A loop histidine, flanked by helices and acidic side chains, is the landmark of this site on a DUF2573 domain-containing protein from Paenibacillus. The binder is an antibody Fv. Every structure here is computed, and every verdict on binding is a prediction from the modeled interface, not a measurement.

Target: MTDNLSASFDALLEKYADLLTGHTDTATVEKVKMWALYNHMHKTMPNLTRHWNNANPEGKAAVRALFEEIKQMNEAHRANEGDEQ

Starting Fv: VH: QVQLQESGPGLVKPSETLSLTCTVSGGSISNYQWSWIRQPPGKGLEWIGYIYPRIRTYYNPSLKSRVTISVDTAKNQFSLNLNSVTAADTAVYYCAREGRRRGSDGGSSRYMGVWGQGTPVTVSS VL: DIVMTQSPLSLPVTPGEPASMSCRSSQSVQLSDGRNFLDWYLQKPGQSPQLLIYLASNRASGVSDRFSGSGSGTNFTLKISRVEAEDVGVYYCMQNLEPPYTFGPGTKVDIK

Modelled complex:
Amino acid sequence: MTDNLSASFDALLEKYADLLTGHTDTATVEKVKMWALYNHMHKTMPNLTRHWNNANPEGKAAVRALFEEIKQMNEAHRANEGDEQ
Amino acid sequence: QVQLQESGPGLVKPSETLSLTCTVSGGSISNYQWSWIRQPPGKGLEWIGYIYPRIRTYYNPSLKSRVTISVDTAKNQFSLNLNSVTAADTAVYYCAREGRRRGSDGGSSRYMGVWGQGTPVTVSS
Amino acid sequence: DIVMTQSPLSLPVTPGEPASMSCRSSQSVQLSDGRNFLDWYLQKPGQSPQLLIYLASNRASGVSDRFSGSGSGTNFTLKISRVEAEDVGVYYCMQNLEPPYTFGPGTKVDIK
């Protein structure tokens, strides 16, 4: 019982990544998790993420690249939905 | 309809770089994953890697240190460079477009739905 | 890497008869939602591979309903209900759950 939420939530995240990007490989799912969590942290605690960005210029750049990657995957996924035949 | 055509030299000397180009016609190169696959004479298929234009590349770890895949969106082409070739790199090289999510059928897959005709490359002195 | 194996490696067939071949993976290619990331390709003599089946059981556009795919997890089967001469070639399974994508060694189908 204690592991049912974890397993079902992992499956939810895989489905979320699939619908968002069209990909379910482990690396993509991990990127989507990080993207979603960072976005939530920035919305709810912007001083935390701002401080972290200022202290971590390489980390800031990596997060920017992550957000751009997820955005591009989502846009490509939406542009091609239903075209394959 | 989308068509793919490989081009490049058929003979490459050992230790040199193999360079191939796949020209895409009948559709845009953007918004799809594009793969290179190879087949040594009389043997099976080996996936080399893909490029997702402007998003990412992924290379088979068996070749990762030697392989580069790139795209030229203006020419609607993507390319393969394989460095430091040996006789083991002799193969027919194919380019392919990976499939994408079908609408209401619910399936996502990275299947290779469209293939080029293949181009033979021999690595020999 | 997920290792794919196929049996038999050579499958002599008689036109009009059914044929069956199998594919196994070293670890599950099934996602948590039940989808199996397993494709079948046919390479006819002198041609490029062509997609037959995706997600274990879905026929690609234009593929005869004589072809059917089944299985889940680590064990998959491709069946031809009535073999025709045009079915000659090498049949490859491929997993695309996780990169690197990997192919099986192929089942060569020939007319007896």

Numbering runs sequentially along each chain. Antibody residues are marked heavy or light, and unmarked residues are the target's.

The first round makes light S32E in CDR-L1, where the serine rests against Ala11 and hydrogen-bonds to Glu14. The variant ranks worse than the starting design. Glutamate touches both residues but loses the hydrogen bond, and its charge probably sits poorly beside Glu14.

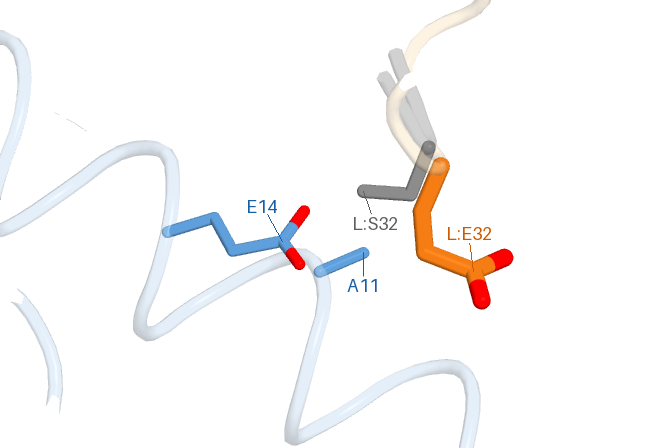
Light S32E is shown with Ala11 and Glu14, the old side chain in gray, the new in orange and target residues in blue. In every panel, a dashed line is a polar contact in that particular model; the description keeps to bonds found in a majority of the models.

Round two replaces the same serine with tryptophan, light S32W. Predicted affinity is far lower. The model cannot place this variant reliably, so contacts offer no explanation, though the indole may be too bulky for the space.

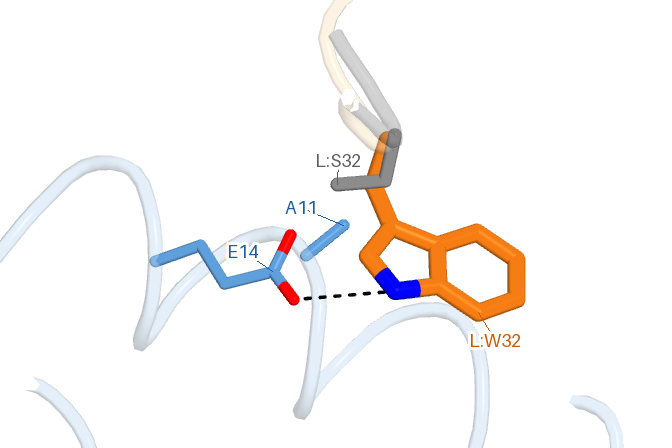
Light S32W is shown with Ala11 and Glu14.

Round three, heavy Y32K, changes a CDR-H1 tyrosine that lies against Asn80. The result is a predicted gain, making this the best design so far. Lysine hydrogen-bonds to Asn80 and forms a salt bridge with Glu84, while CDR-H3 gains contacts from Asp83 to Gln85. A flexible cation seems well matched to the target's acidic tail.

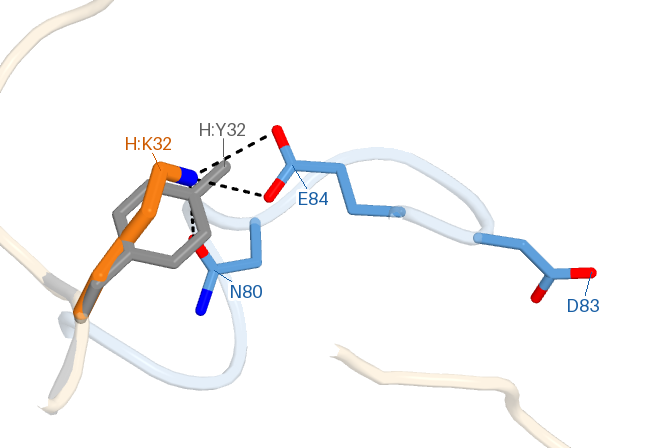
Heavy Y32K is shown with Asn80, Asp83 and Glu84.

Round four introduces heavy R100L/light F37N. The CDR-H3 arginine touches Asn80 and holds Glu84 by a salt bridge and a backbone hydrogen bond, whereas the phenylalanine only grazes Thr24. The pair ranks better and is carried forward. Leucine keeps the Asn80 contact, and asparagine remains marginal at Thr24. Elsewhere, heavy Asp105 meets Lys15 and heavy Ser108 gains a hydrogen bond to Asp18. CDR-H3 may settle more favorably, but neither edit can be credited alone.

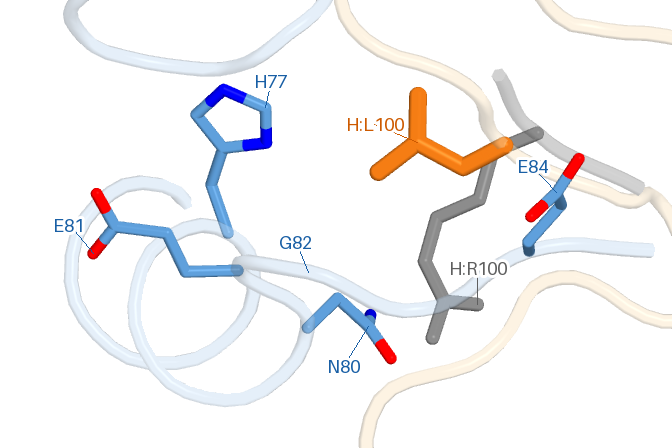
Heavy R100L is shown with His77, Asn80, Glu81, Gly82 and Glu84.

In round five, heavy R56Y replaces a CDR-H2 arginine that pairs with Glu69, hydrogen-bonds to Thr28 and touches Met73, close to the like charge of Lys31. By the model, the variant is less likely to bind. Tyrosine trades those contacts for a hydrogen bond to His23, and heavy Asn31 loses its hold on Ala76 and Asn80. The ring may shift neighboring loops at a cost their new contacts do not repay.

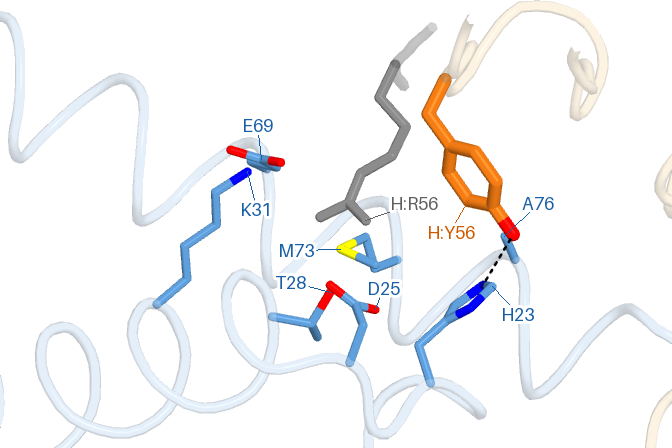
Heavy R56Y is shown with His23, Thr28, Lys31, Glu69 and Met73.

Round six, heavy R56F/light S32D, changes that arginine together with the serine bonded to Glu14. A large predicted loss follows, and no dependable arrangement of the complex emerges. Phenylalanine cannot hydrogen-bond to Glu69, and aspartate could repel Glu14, so either or both may be responsible.

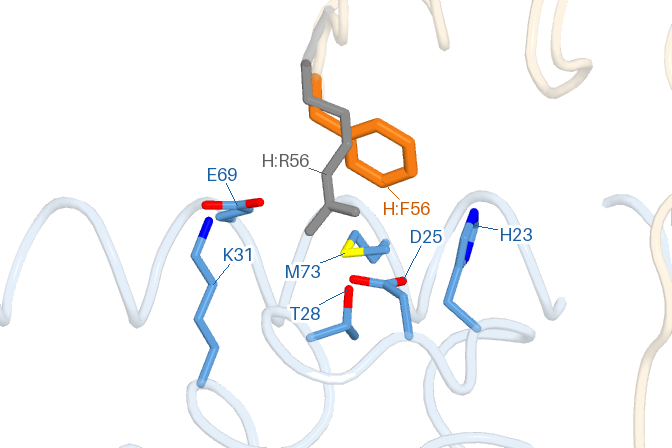
Heavy R56F, laid onto the earlier design's pose, is shown with Thr28, Lys31, Glu69 and Met73.

Round seven makes heavy S108T in CDR-H3, where serine hydrogen-bonds to Asp18 and leans on Gly22. Predicted affinity is essentially unchanged, and serine stays. Threonine preserves the Asp18 bonds, adds one to the Gly22 backbone and reaches His77, while contacts elsewhere are both gained and lost. The shared hydroxyl may be what matters.

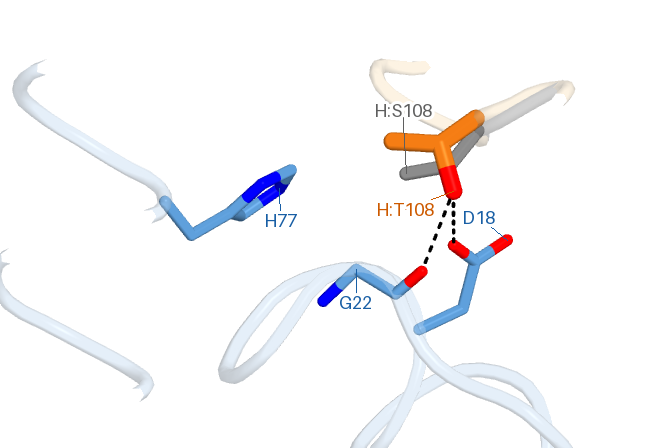
Heavy S108T is shown with Asp18, Gly22 and His77.

Round eight, heavy R56N, returns to the arginine between Glu69 and Lys31. Predicted affinity is higher, and this becomes the best design so far. Asparagine hydrogen-bonds to Glu69 and gives up Thr28 and Met73. It plausibly helps by removing positive charge near Lys31 while still engaging Glu69, a combination neither aromatic variant shows.

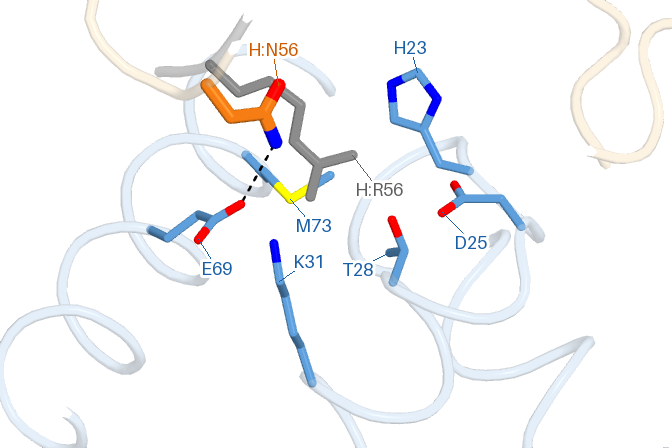
Heavy R56N is shown with Thr28, Lys31, Glu69 and Met73.

Round nine applies heavy R102I. This CDR-H3 arginine hydrogen-bonds to the His77 side chain and the backbones of His77, Asn80 and Glu81, while its own backbone bonds to Asp83. The variant ranks far worse. Isoleucine merely rests against His77 and Glu81, suggesting that nonpolar contact cannot replace a donor for the carbonyls exposed at the helix end.

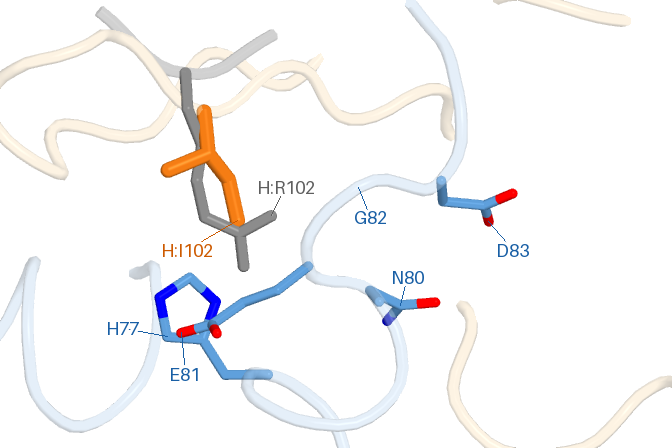
Heavy R102I is shown with His77, Asn80, Glu81, Gly82 and Asp83.

Round ten exchanges the same arginine for lysine, heavy R102K. It ranks about level with the best design so far, which keeps arginine. Lysine retains the bonds to the Asn80 backbone and Asp83, so a long, positively charged donor appears sufficient without arginine's full network.

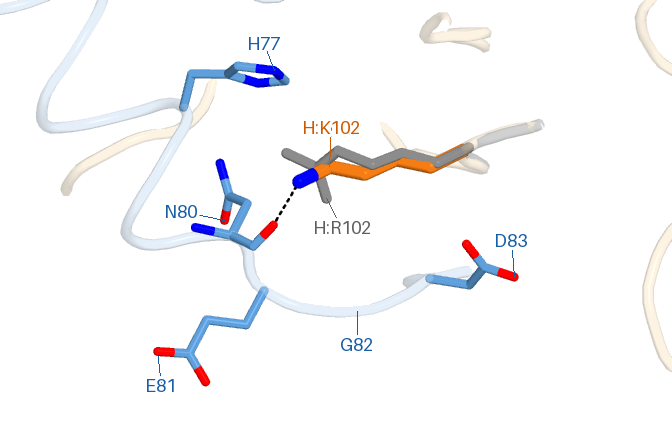
Heavy R102K is shown with His77, Asn80, Glu81, Gly82 and Asp83.

In round eleven, heavy Y52Q/R97N alters a tyrosine seated against His23, Met73 and Ala76 and an arginine bonded to the Gln85 backbone. The outcome is a predicted loss. Glutamine only brushes His23 and Met73, and asparagine has no lasting target contact. Lost aromatic packing and shorter reach are both plausible causes, which this round cannot separate.

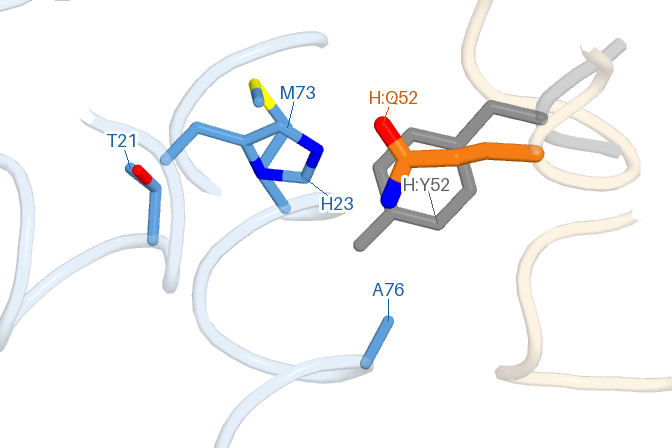
Heavy Y52Q is shown with Thr21, His23, Met73 and Ala76.

Round twelve, heavy R110Y, replaces a CDR-H3 arginine that lies along Gly22 and His23 and hydrogen-bonds to the Gly22 backbone. The model makes this variant much less likely to bind. Tyrosine keeps the packing without the bond, and the salt bridge from heavy Lys32 to Glu84 also disappears. Arginine may anchor the histidine loop in a way that steadies the wider interface.

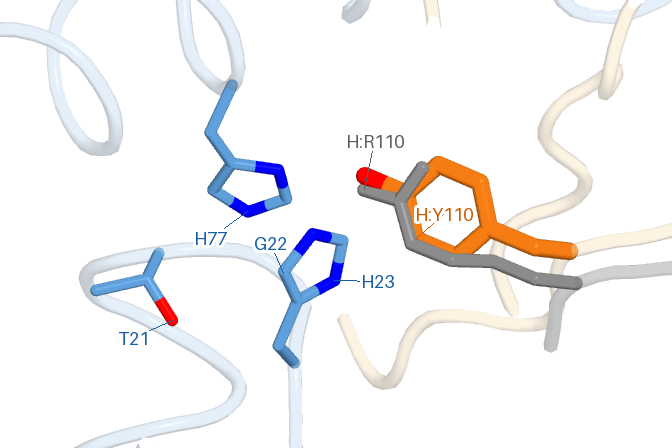
Heavy R110Y is shown with Thr21, Gly22, His23 and His77.

Round thirteen makes heavy I55V in CDR-H2, where isoleucine sits against Gln72 and Met73. Predicted affinity is lower. Valine touches the same residues, although heavy Gln33 loses contact with His23. The contacts explain little here; the smaller side chain may fit less snugly.

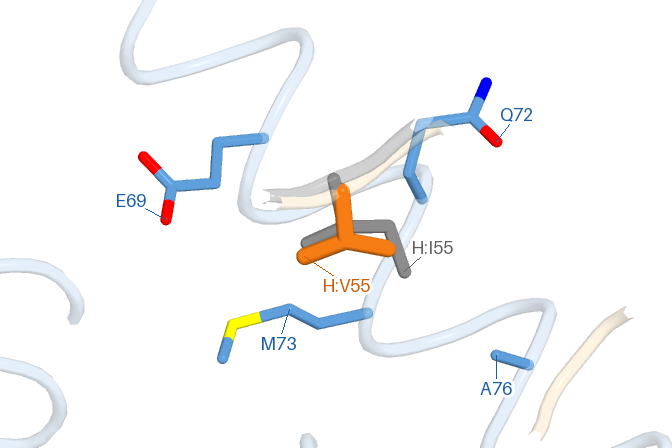
Heavy I55V is shown with Glu69, Gln72, Met73 and Ala76.

Round fourteen combines heavy R110W/light D33R, changing the arginine at Gly22 and His23 and an aspartate that pairs with Lys15 near Asp18. The predicted loss is large, and the model settles on no trustworthy complex. Tryptophan may forfeit the Gly22 bond as tyrosine does, and the new arginine could repel Lys15, but their shares are unknown.

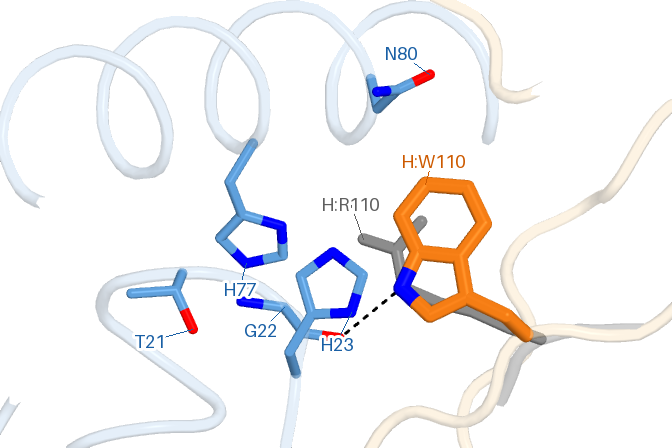
Heavy R110W is shown with Thr21, Gly22, His23, His77 and Asn80.

In round fifteen, heavy E98L replaces a CDR-H3 glutamate that only skims His23 and Gln85. The variant ranks worse. Leucine makes no persistent target contact, and CDR-H3 loses hydrogen bonds to the backbones of His77, Glu84 and Gln85. The glutamate may act indirectly by supporting the shape of its loop.

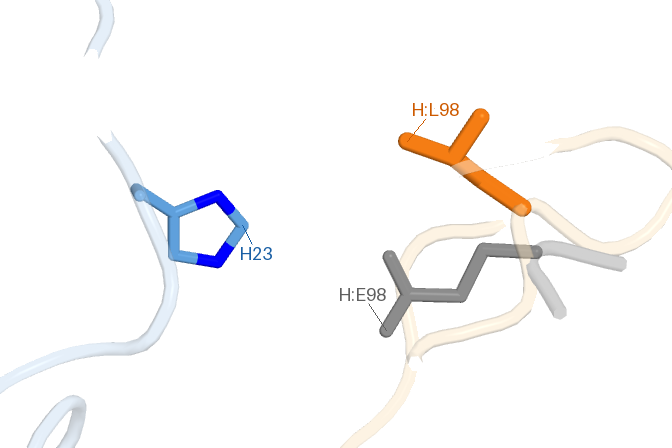
Heavy E98L is shown with His23.

The best design overall comes from round eight. It carries heavy Y32K/R56N/R100L and light F37N, ranks far better than the start and has a confidently predicted interface.

Final Fv: VH: QVQLQESGPGLVKPSETLSLTCTVSGGSISNKQWSWIRQPPGKGLEWIGYIYPRINTYYNPSLKSRVTISVDTAKNQFSLNLNSVTAADTAVYYCAREGLRRGSDGGSSRYMGVWGQGTPVTVSS VL: DIVMTQSPLSLPVTPGEPASMSCRSSQSVQLSDGRNNLDWYLQKPGQSPQLLIYLASNRASGVSDRFSGSGSGTNFTLKISRVEAEDVGVYYCMQNLEPPYTFGPGTKVDIK

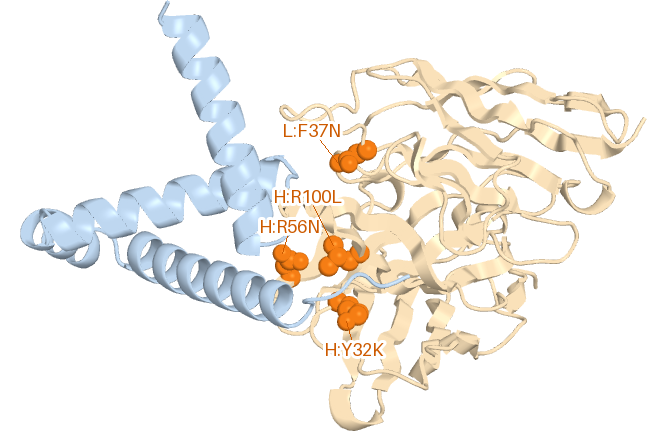
The final complex is shown with the target in pale blue, the binder in pale orange and side chains that differ from the start as orange spheres.

The predictions favor a binder that covers the His23 loop and offers hydrogen-bond donors to the surrounding acids and backbone. At the center, that means arginine at heavy 110 for Gly22 and His23, isoleucine at heavy 55 against Gln72 and Met73, and probably an aromatic ring at heavy 52. The helix end and acidic tail favor long cations: lysine at heavy 32, and arginine or lysine at heavy 102. Compact, neutral donors suit the other acids, with asparagine at heavy 56 for Glu69, serine or threonine at heavy 108 for Asp18, and serine at light 32 for Glu14. Heavy Leu100 and light Asn37 are supported only as a pair.

The model disfavors acidic or bulky residues at light 32, aromatics at heavy 56 or 110, branched nonpolar replacements at heavy 98 or 102, and shortening heavy 55 to valine.